Editing a nanobody against a GyrI-like protein

The starting design was a 119-residue nanobody, modelled against a GyrI-like domain-containing protein from Eubacteriales, possibly one domain of a longer chain.

Target: MEGDHHIPNFWRETPQETYDKILSLANAEPKGLLGVCANFSGHEFDYFIAASTTKQDLLDLEKLEVPATTWVIFEQEGTIPDLIGGFWSEWLPSSGYRRANENYPDIEVYPDEDFLKDNSKYELWFPVEKE

Starting nanobody: QVQLVESGGGLVQAGGSLRLSCAASGSIYGYNIMGWYRQAPGKQRELVAAISSNGRINYADSVKGRFTISRDNAKNTVYLQMNSLKPGDTAVYYCNLELYYYRGPDDYWGQGTQVTVSS

Computed backbone of the complex, before any changes:
């Protein structure tokens, strides 16, 4: 899957019934709808619209298991590209942490129902490990 | 694939001015930092100036007040106005683009342009 430039259309084209099914399973942290960037190959990755769940019956939805790790959470203070830049160029170099390996996703968290509106609040979760 | 094309180098007398340009070709979106590095014979490559896509600027101490970096995001082009040039500014100047992805940055480099400042 190519980078992130097609992601807004992916959200807009996803049927409401799919959102309803995903949200019916949501019962854990992080709360809300998630954009999960996983299965990295270089800078390519798969993008999933998801929710956190402990339920066993997934209603025929795919399961993505995320290993336990430490998360750095960036709250809305710019665009997602700006937050990515801030993590790599500003926070991480002096933090004493490194980004976790390629088996750990990056997660966009959309806690509000109005996830596609301009001005939607969101968080960006980066997986890290102490150096 | 991104390619960087530099222009504007040359020979100039001390005290003179030059303006370097570097245009990036290809698809560039997202957070990035464009800038200029230089390398004189026998020395390591050093940062001269950098400017991010959101407008943050950093200069080497040796060029502050004499050099000005700017960018045109619509054209993916960075400029370096070099004033009050000194013989110590003689070097090959390299354009650099750091493009940021979820897995971190990639660096792209131009082939370099020679700046020679004569006494």
């Amino acid at each position: 899957m190519e980078g992130d430039h097609h992601i807004p259309n992916f959200w807009r084209e996803t049927p409401q019934e799919t959102y309803d099914k995903i949200l019916s399973l949501a019962n854990a942290e992080p709360k809300g709808l998630l954009g999960v960037c996983a299965n990295f190959s270089g800078h390519e990755f798969d993008y999933f619209i998801a929710a956190s769940t402990t339920k066993q019956d997934l209603l025929d939805l795919e399961k993505l298991e995320v290993p336990a790790t430490t998360w750095v959470i960036f709250e809305q203070e710019g665009t997602i590209p700006d937050l990515i830049g801030g993590f790599w160029s500003e926070w991480l170099p002096s933090s004493g942490y490194r980004r976790a390996n390629e088996n750990y996703p990056d997660i966009e968290v959309y806690p509000d129902e109005d996830f596609l509106k301009d001005n939607s609040k969101y968080e960006l979760w980066f997986p890290v490990e102490k150096e | 694939q991104v390619q960087l094309v530099e222009s504007g180098g040359g020979l100039v007398q001390a005290g003179g001015s030059l303006r370097l340009s570097c245009a990036a070709s290809g698809s560039i979106y997202g957070y990035n930092i464009m800038g200029w590095y230089r390398q004189a014979p026998g020395k390591q490559r050093e940062l001269v100036a950098a400017i991010s896509s959101n407008g943050r600027i950093n200069y080497a101490d040796s060029v502050k007040g004499r050099f000005t970096i700017s960018r045109d995001n619509a054209k993916n082009t960075v400029y370096l106005q070099m004033n009050s040039l000194k013989p110590g500014d003689t070097a090959v100047y390299y354009c650099n683009l750091e493009l940021y992805y979820y897995r971190g940055p990639d660096d792209y480099w131009g082939q370099g342009t020679q700046v020679t400042v004569s006494s």

The nanobody sat mainly on its CDR3 (numbering is sequential, not an antibody scheme). Its Y102 reached among target C37, F40, F45, I84, D106, L124 and F126 and hydrogen-bonded to E108. Binder Y100 and P105 lay against target W88, which also made hydrogen bonds to the backbone of binder Y101 and Y102. Binder Y101 and D106 met target H43, and binder R103 lay beside target F40, R99 and E102. Outside CDR3, binder Y29 contacted target H5, Y31 rested on target D82 and G85, and R56 formed a salt bridge with target E90.

All structures and outcomes here come from computation, and none was measured. Each round edited the incumbent, the best design up to that point, and was compared with it.

Round 1. G104Q made the modelled interface deteriorate sharply. This CDR3 glycine had only grazed target H43 and W88, yet with glutamine the nanobody could not be placed reliably. The loop may need glycine's small size or its freedom to adopt unusual backbone angles.

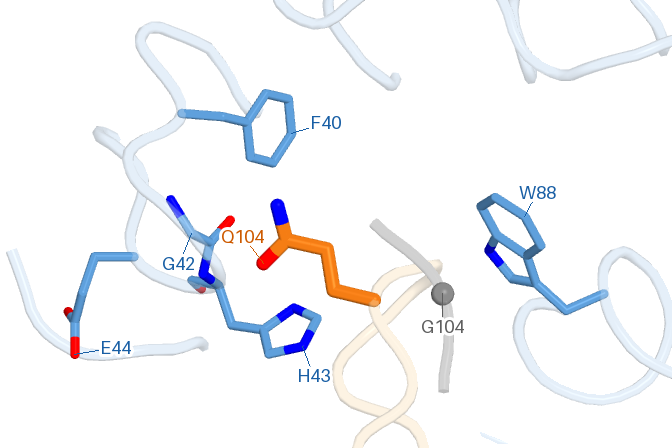
G104Q laid onto the earlier pose near target H43 and W88, with the old side chain gray, the new one orange and target residues blue. Each close-up shows one of several predicted models, with close polar atoms joined by dashes; the text counts only contacts that most of the models share.

Round 2. R103L was predicted to be helpful and became the incumbent. Leucine kept this CDR3 position's contacts with target F40, R99 and E102, but no longer held a positive charge next to R99. Relief of that repulsion probably explains the gain, along with a nonpolar partner for the F40 ring. Elsewhere, binder Y29 stopped resting against target H5.

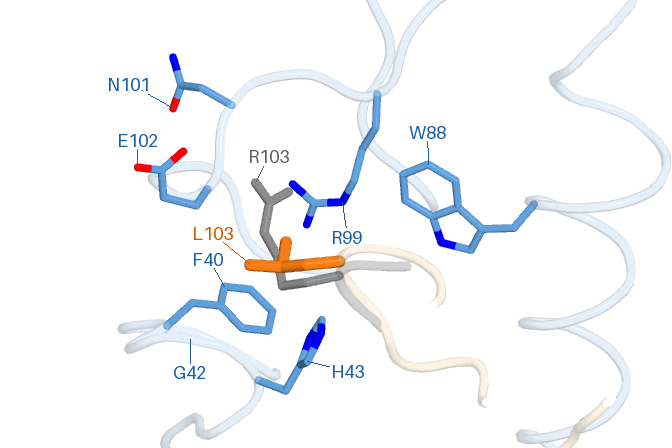
R103L beside target F40, R99 and E102.

Round 3. With Y29A, predicted binding was essentially unchanged, and the incumbent stayed. By then this CDR1 tyrosine merely brushed target E2 and D4, and alanine made no consistent contact. The ring apparently contributed little at this edge of the site.

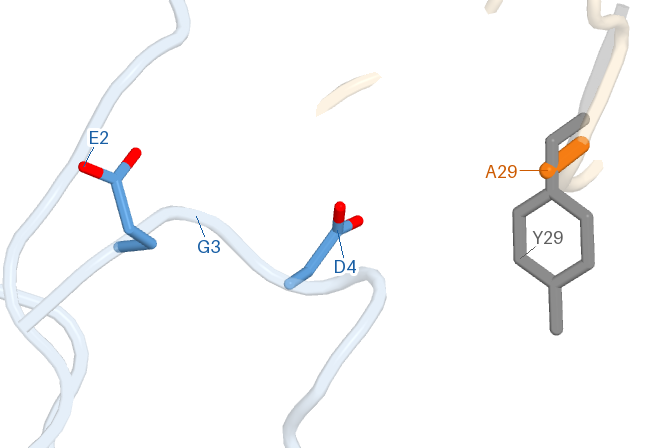
Y29A near target E2, G3 and D4.

Round 4. L103P was computed to be highly unfavorable. Leucine had lain against target F40, R99 and E102, whereas the proline variant had no dependable placement. Proline restricts the backbone and removes its amide hydrogen, which could distort the loop directly beside the heavily engaged binder Y102.

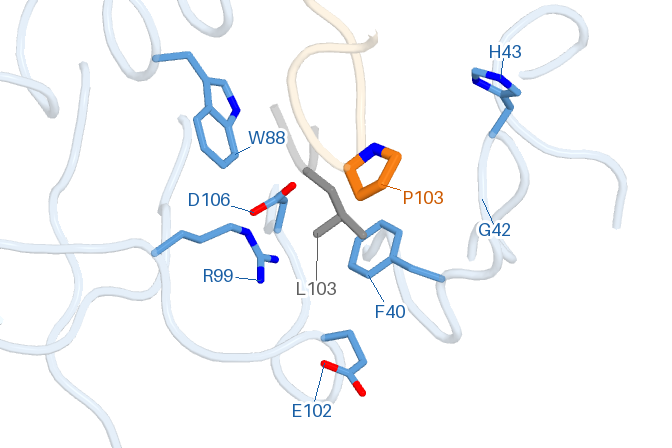
L103P with target F40, W88, R99 and E102.

Round 5. Y101M reduced predicted binding and was dropped. Methionine preserved both the contact with target H43 and the backbone hydrogen bond to W88, so the contacts alone do not explain the loss. A flat, rigid ring may fit the histidine, or brace CDR3, better than a flexible chain.

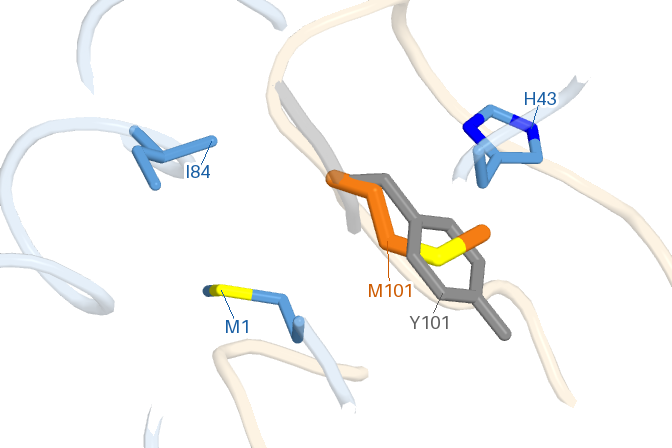
Y101M near target M1, H43 and I84.

Round 6. The G104A variant was predicted to bind more weakly. Alanine skimmed target H43 and W88 just as glycine had. It cost less than glutamine, but a penalty for even one methyl group suggests tight space or a backbone shape that suits glycine.

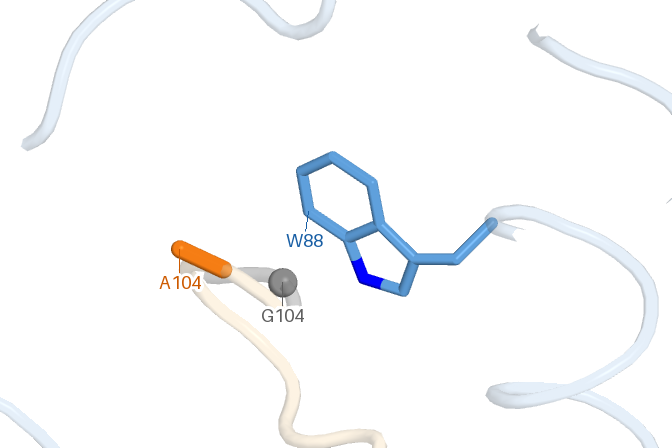
G104A next to target W88.

Round 7. Y31D was predicted to be very harmful. In the incumbent, this CDR1 ring covered P81 and G85 on a target helix, and with aspartate the model found no convincing arrangement. The likely costs were lost nonpolar coverage and a negative charge brought near target D82.

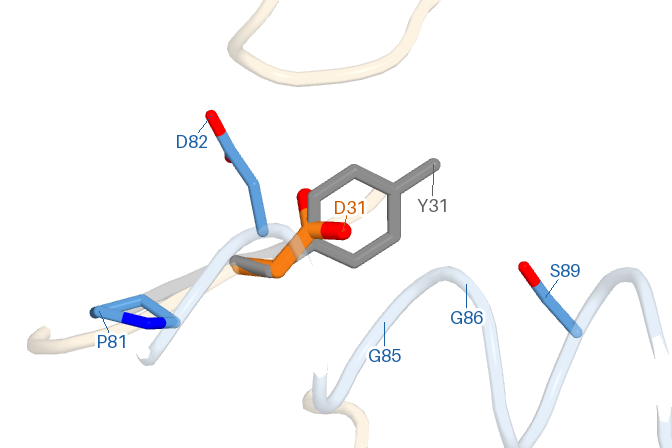
Y31D laid onto the earlier pose beside target P81, D82 and G85.

Round 8. Under Y102A/L103P, the modelled interface deteriorated severely and the pose became uncertain. Alanine removed the ring that had filled the largely hydrophobic pocket around target F45, I84 and F126, along with its hydrogen bond to E108. Proline replaced the leucine beside target F40. Since L103P alone had already had this effect, the cost of Y102A could not be separated out.

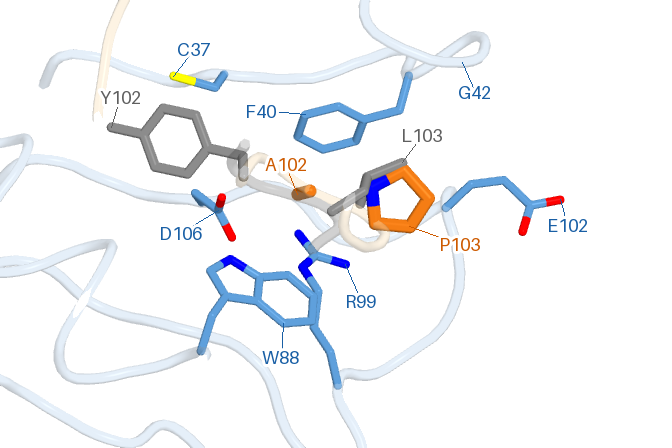
Y102A/L103P with target C37, F40, W88 and R99.

Round 9. Y101A greatly reduced predicted binding. Tyrosine had leaned on target H43 while its backbone bonded to W88, and alanine left no trustworthy pose. Methionine had at least preserved those contacts, so side-chain bulk here probably helps hold the backbone in position.

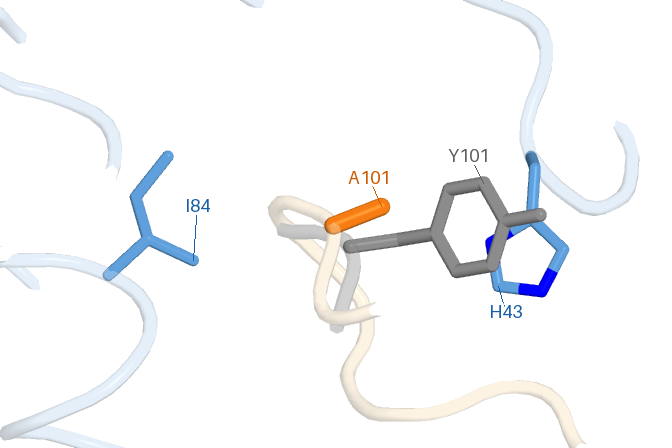
Y101A near target H43 and I84.

Round 10. Y100L/Y101F was computed to be strongly unfavorable, leaving the nanobody's position unresolved. Binder Y100 had spread across target G85, W88 and S89, and Y101 had met H43. Branched leucine may cover that helix poorly, or the hydroxyl of Y101 may matter, but the paired edits could not distinguish these possibilities.

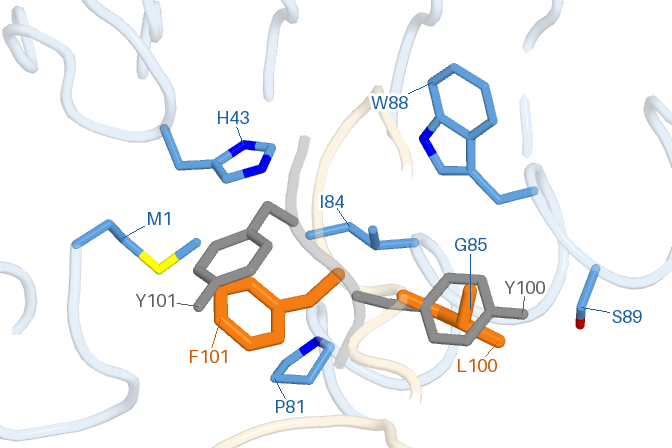
Y100L/Y101F laid onto the earlier pose near target H43, G85, W88 and S89.

Round 11. Y31F improved the modelled interface and was carried forward with R103L. Phenylalanine covered target P81 and G85 as tyrosine had, so no new contact accounted for the gain. Taken with the aspartate result, this suggests that the patch prefers a nonpolar ring. Glycine leaves the helix surface open to a flat side chain, and a hydroxyl there may shed water without finding a partner.

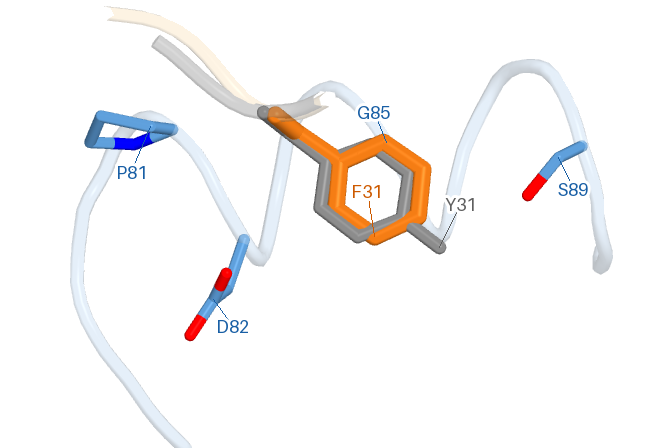
Y31F against target P81, D82, G85 and S89.

Round 12. N54I was predicted to be harmful and was not kept. Both asparagine and isoleucine at this CDR2 position made only glancing contact with target D82, leaving the cause unclear. A polar amide may simply suit the neighborhood of a carboxylate better than a hydrocarbon does.

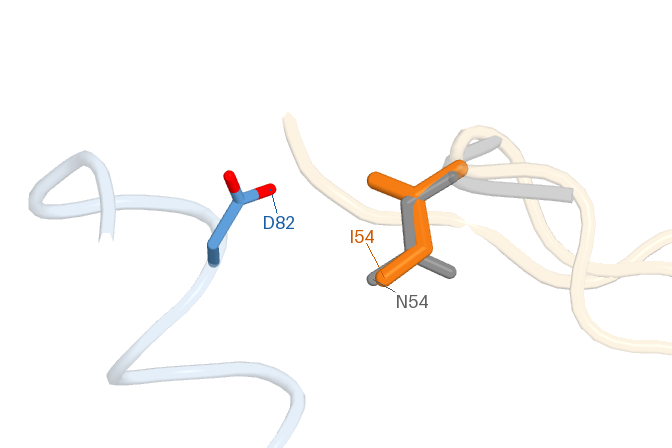
N54I near target D82.

Round 13. Predicted binding fell steeply with L103W. Leucine's contacts with target F40, R99 and E102 gave way to a complex that could not be modelled with confidence. Long but flexible arginine had been accommodated here, so the broad, rigid indole was probably the wrong shape for the space.

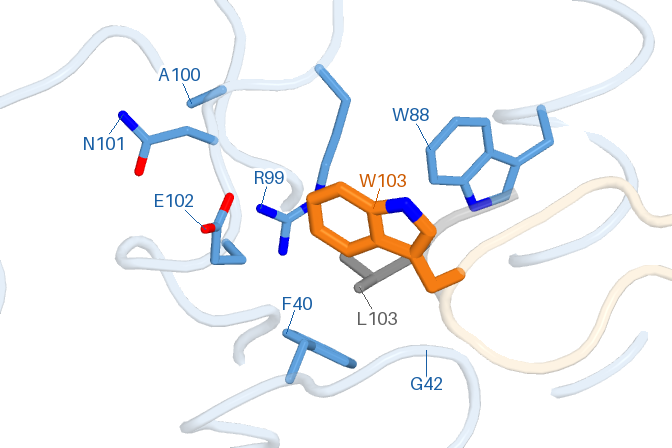
L103W among target F40, W88, R99 and E102.

Round 14. L103P, now on the incumbent carrying F31, was again predicted to be very harmful. Replacing the leucine beside target F40, R99 and E102 once more left the pose in doubt. The CDR1 gain evidently could not offset the presumed strain in CDR3.

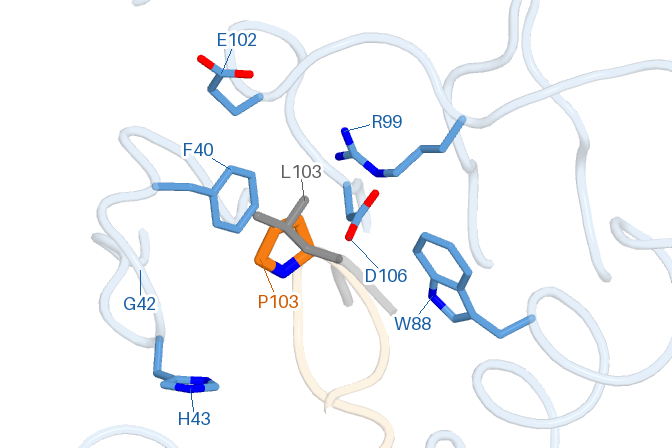
L103P beside target F40, R99 and E102.

Round 15. The G30Q/N32T variant was predicted to bind more tightly and became the incumbent. Glutamine, like glycine before it, only brushed target P81, and neither residue at binder position 32 held a lasting contact. The contacts therefore offer no explanation, and neither edit can be credited alone. Because they flank binder F31, they may have steadied CDR1 around that ring.

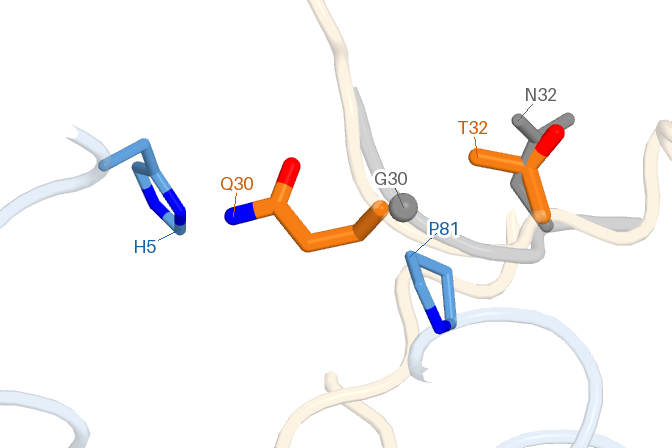
G30Q/N32T near target H5 and P81.

Round 16. Y101S/Y102V was computed to be markedly unfavorable and was discarded. Serine only grazed target H43, I84 and W88, and its backbone bond to W88 was gone. Valine kept its own backbone bond to W88 and still touched target F40 and F45, but lost C37, I84, D106, L124, F126 and the E108 hydrogen bond. Binder L103 also lost target E102, while binder D106 gained contact with target H43. The shorter side chains apparently left the site underfilled, though their separate shares of the loss are unknown.

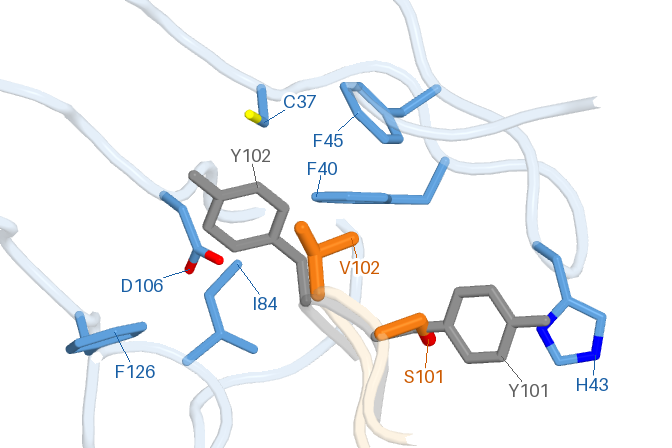
Y101S/Y102V with target C37, F40, H43, F45, I84 and F126.

The best design overall came from round 15 and carried G30Q/Y31F/N32T/R103L. Its predicted binding was greatly improved over the start, and its interface was modelled with confidence, with binder Y29 again resting against target H5.

Final nanobody: QVQLVESGGGLVQAGGSLRLSCAASGSIYQFTIMGWYRQAPGKQRELVAAISSNGRINYADSVKGRFTISRDNAKNTVYLQMNSLKPGDTAVYYCNLELYYYLGPDDYWGQGTQVTVSS

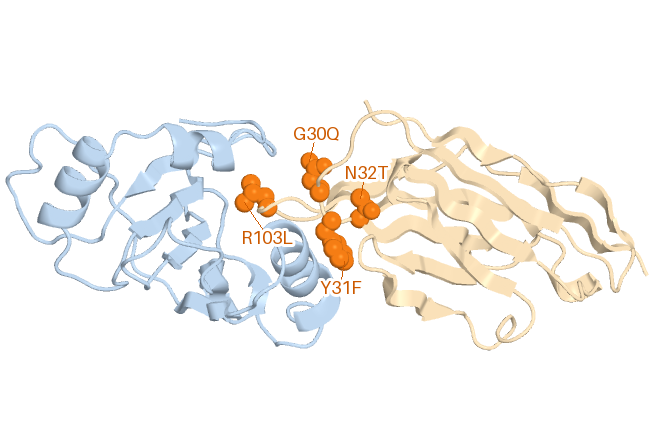
The final complex, with the target pale blue, the binder pale orange and side chains that differ from the start as orange spheres.

For this target, the predictions favor an aromatic CDR3 core. Binder Y102 filled the pocket around target F40, F45, I84 and F126 and hydrogen-bonded to E108, Y101 met H43, and Y100 covered the helix at W88. Every edit to these three was computed to be unfavorable, although only position 101 was varied alone. The backbone bonds to target W88 persisted in every incumbent, as did the unedited binder R56 and D106, paired with target E90 and H43.

Around that core, the predictions favor a medium-sized, uncharged side chain such as leucine at binder 103, glycine at 104, and phenylalanine at 31 over target P81 and G85, flanked by Q30 and T32 as a pair. Binder position 29 tolerated alanine. The predictions argue against positive charge next to target R99, proline or tryptophan at binder 103, aspartate at 31, isoleucine at 54, and shrinking the central tyrosines.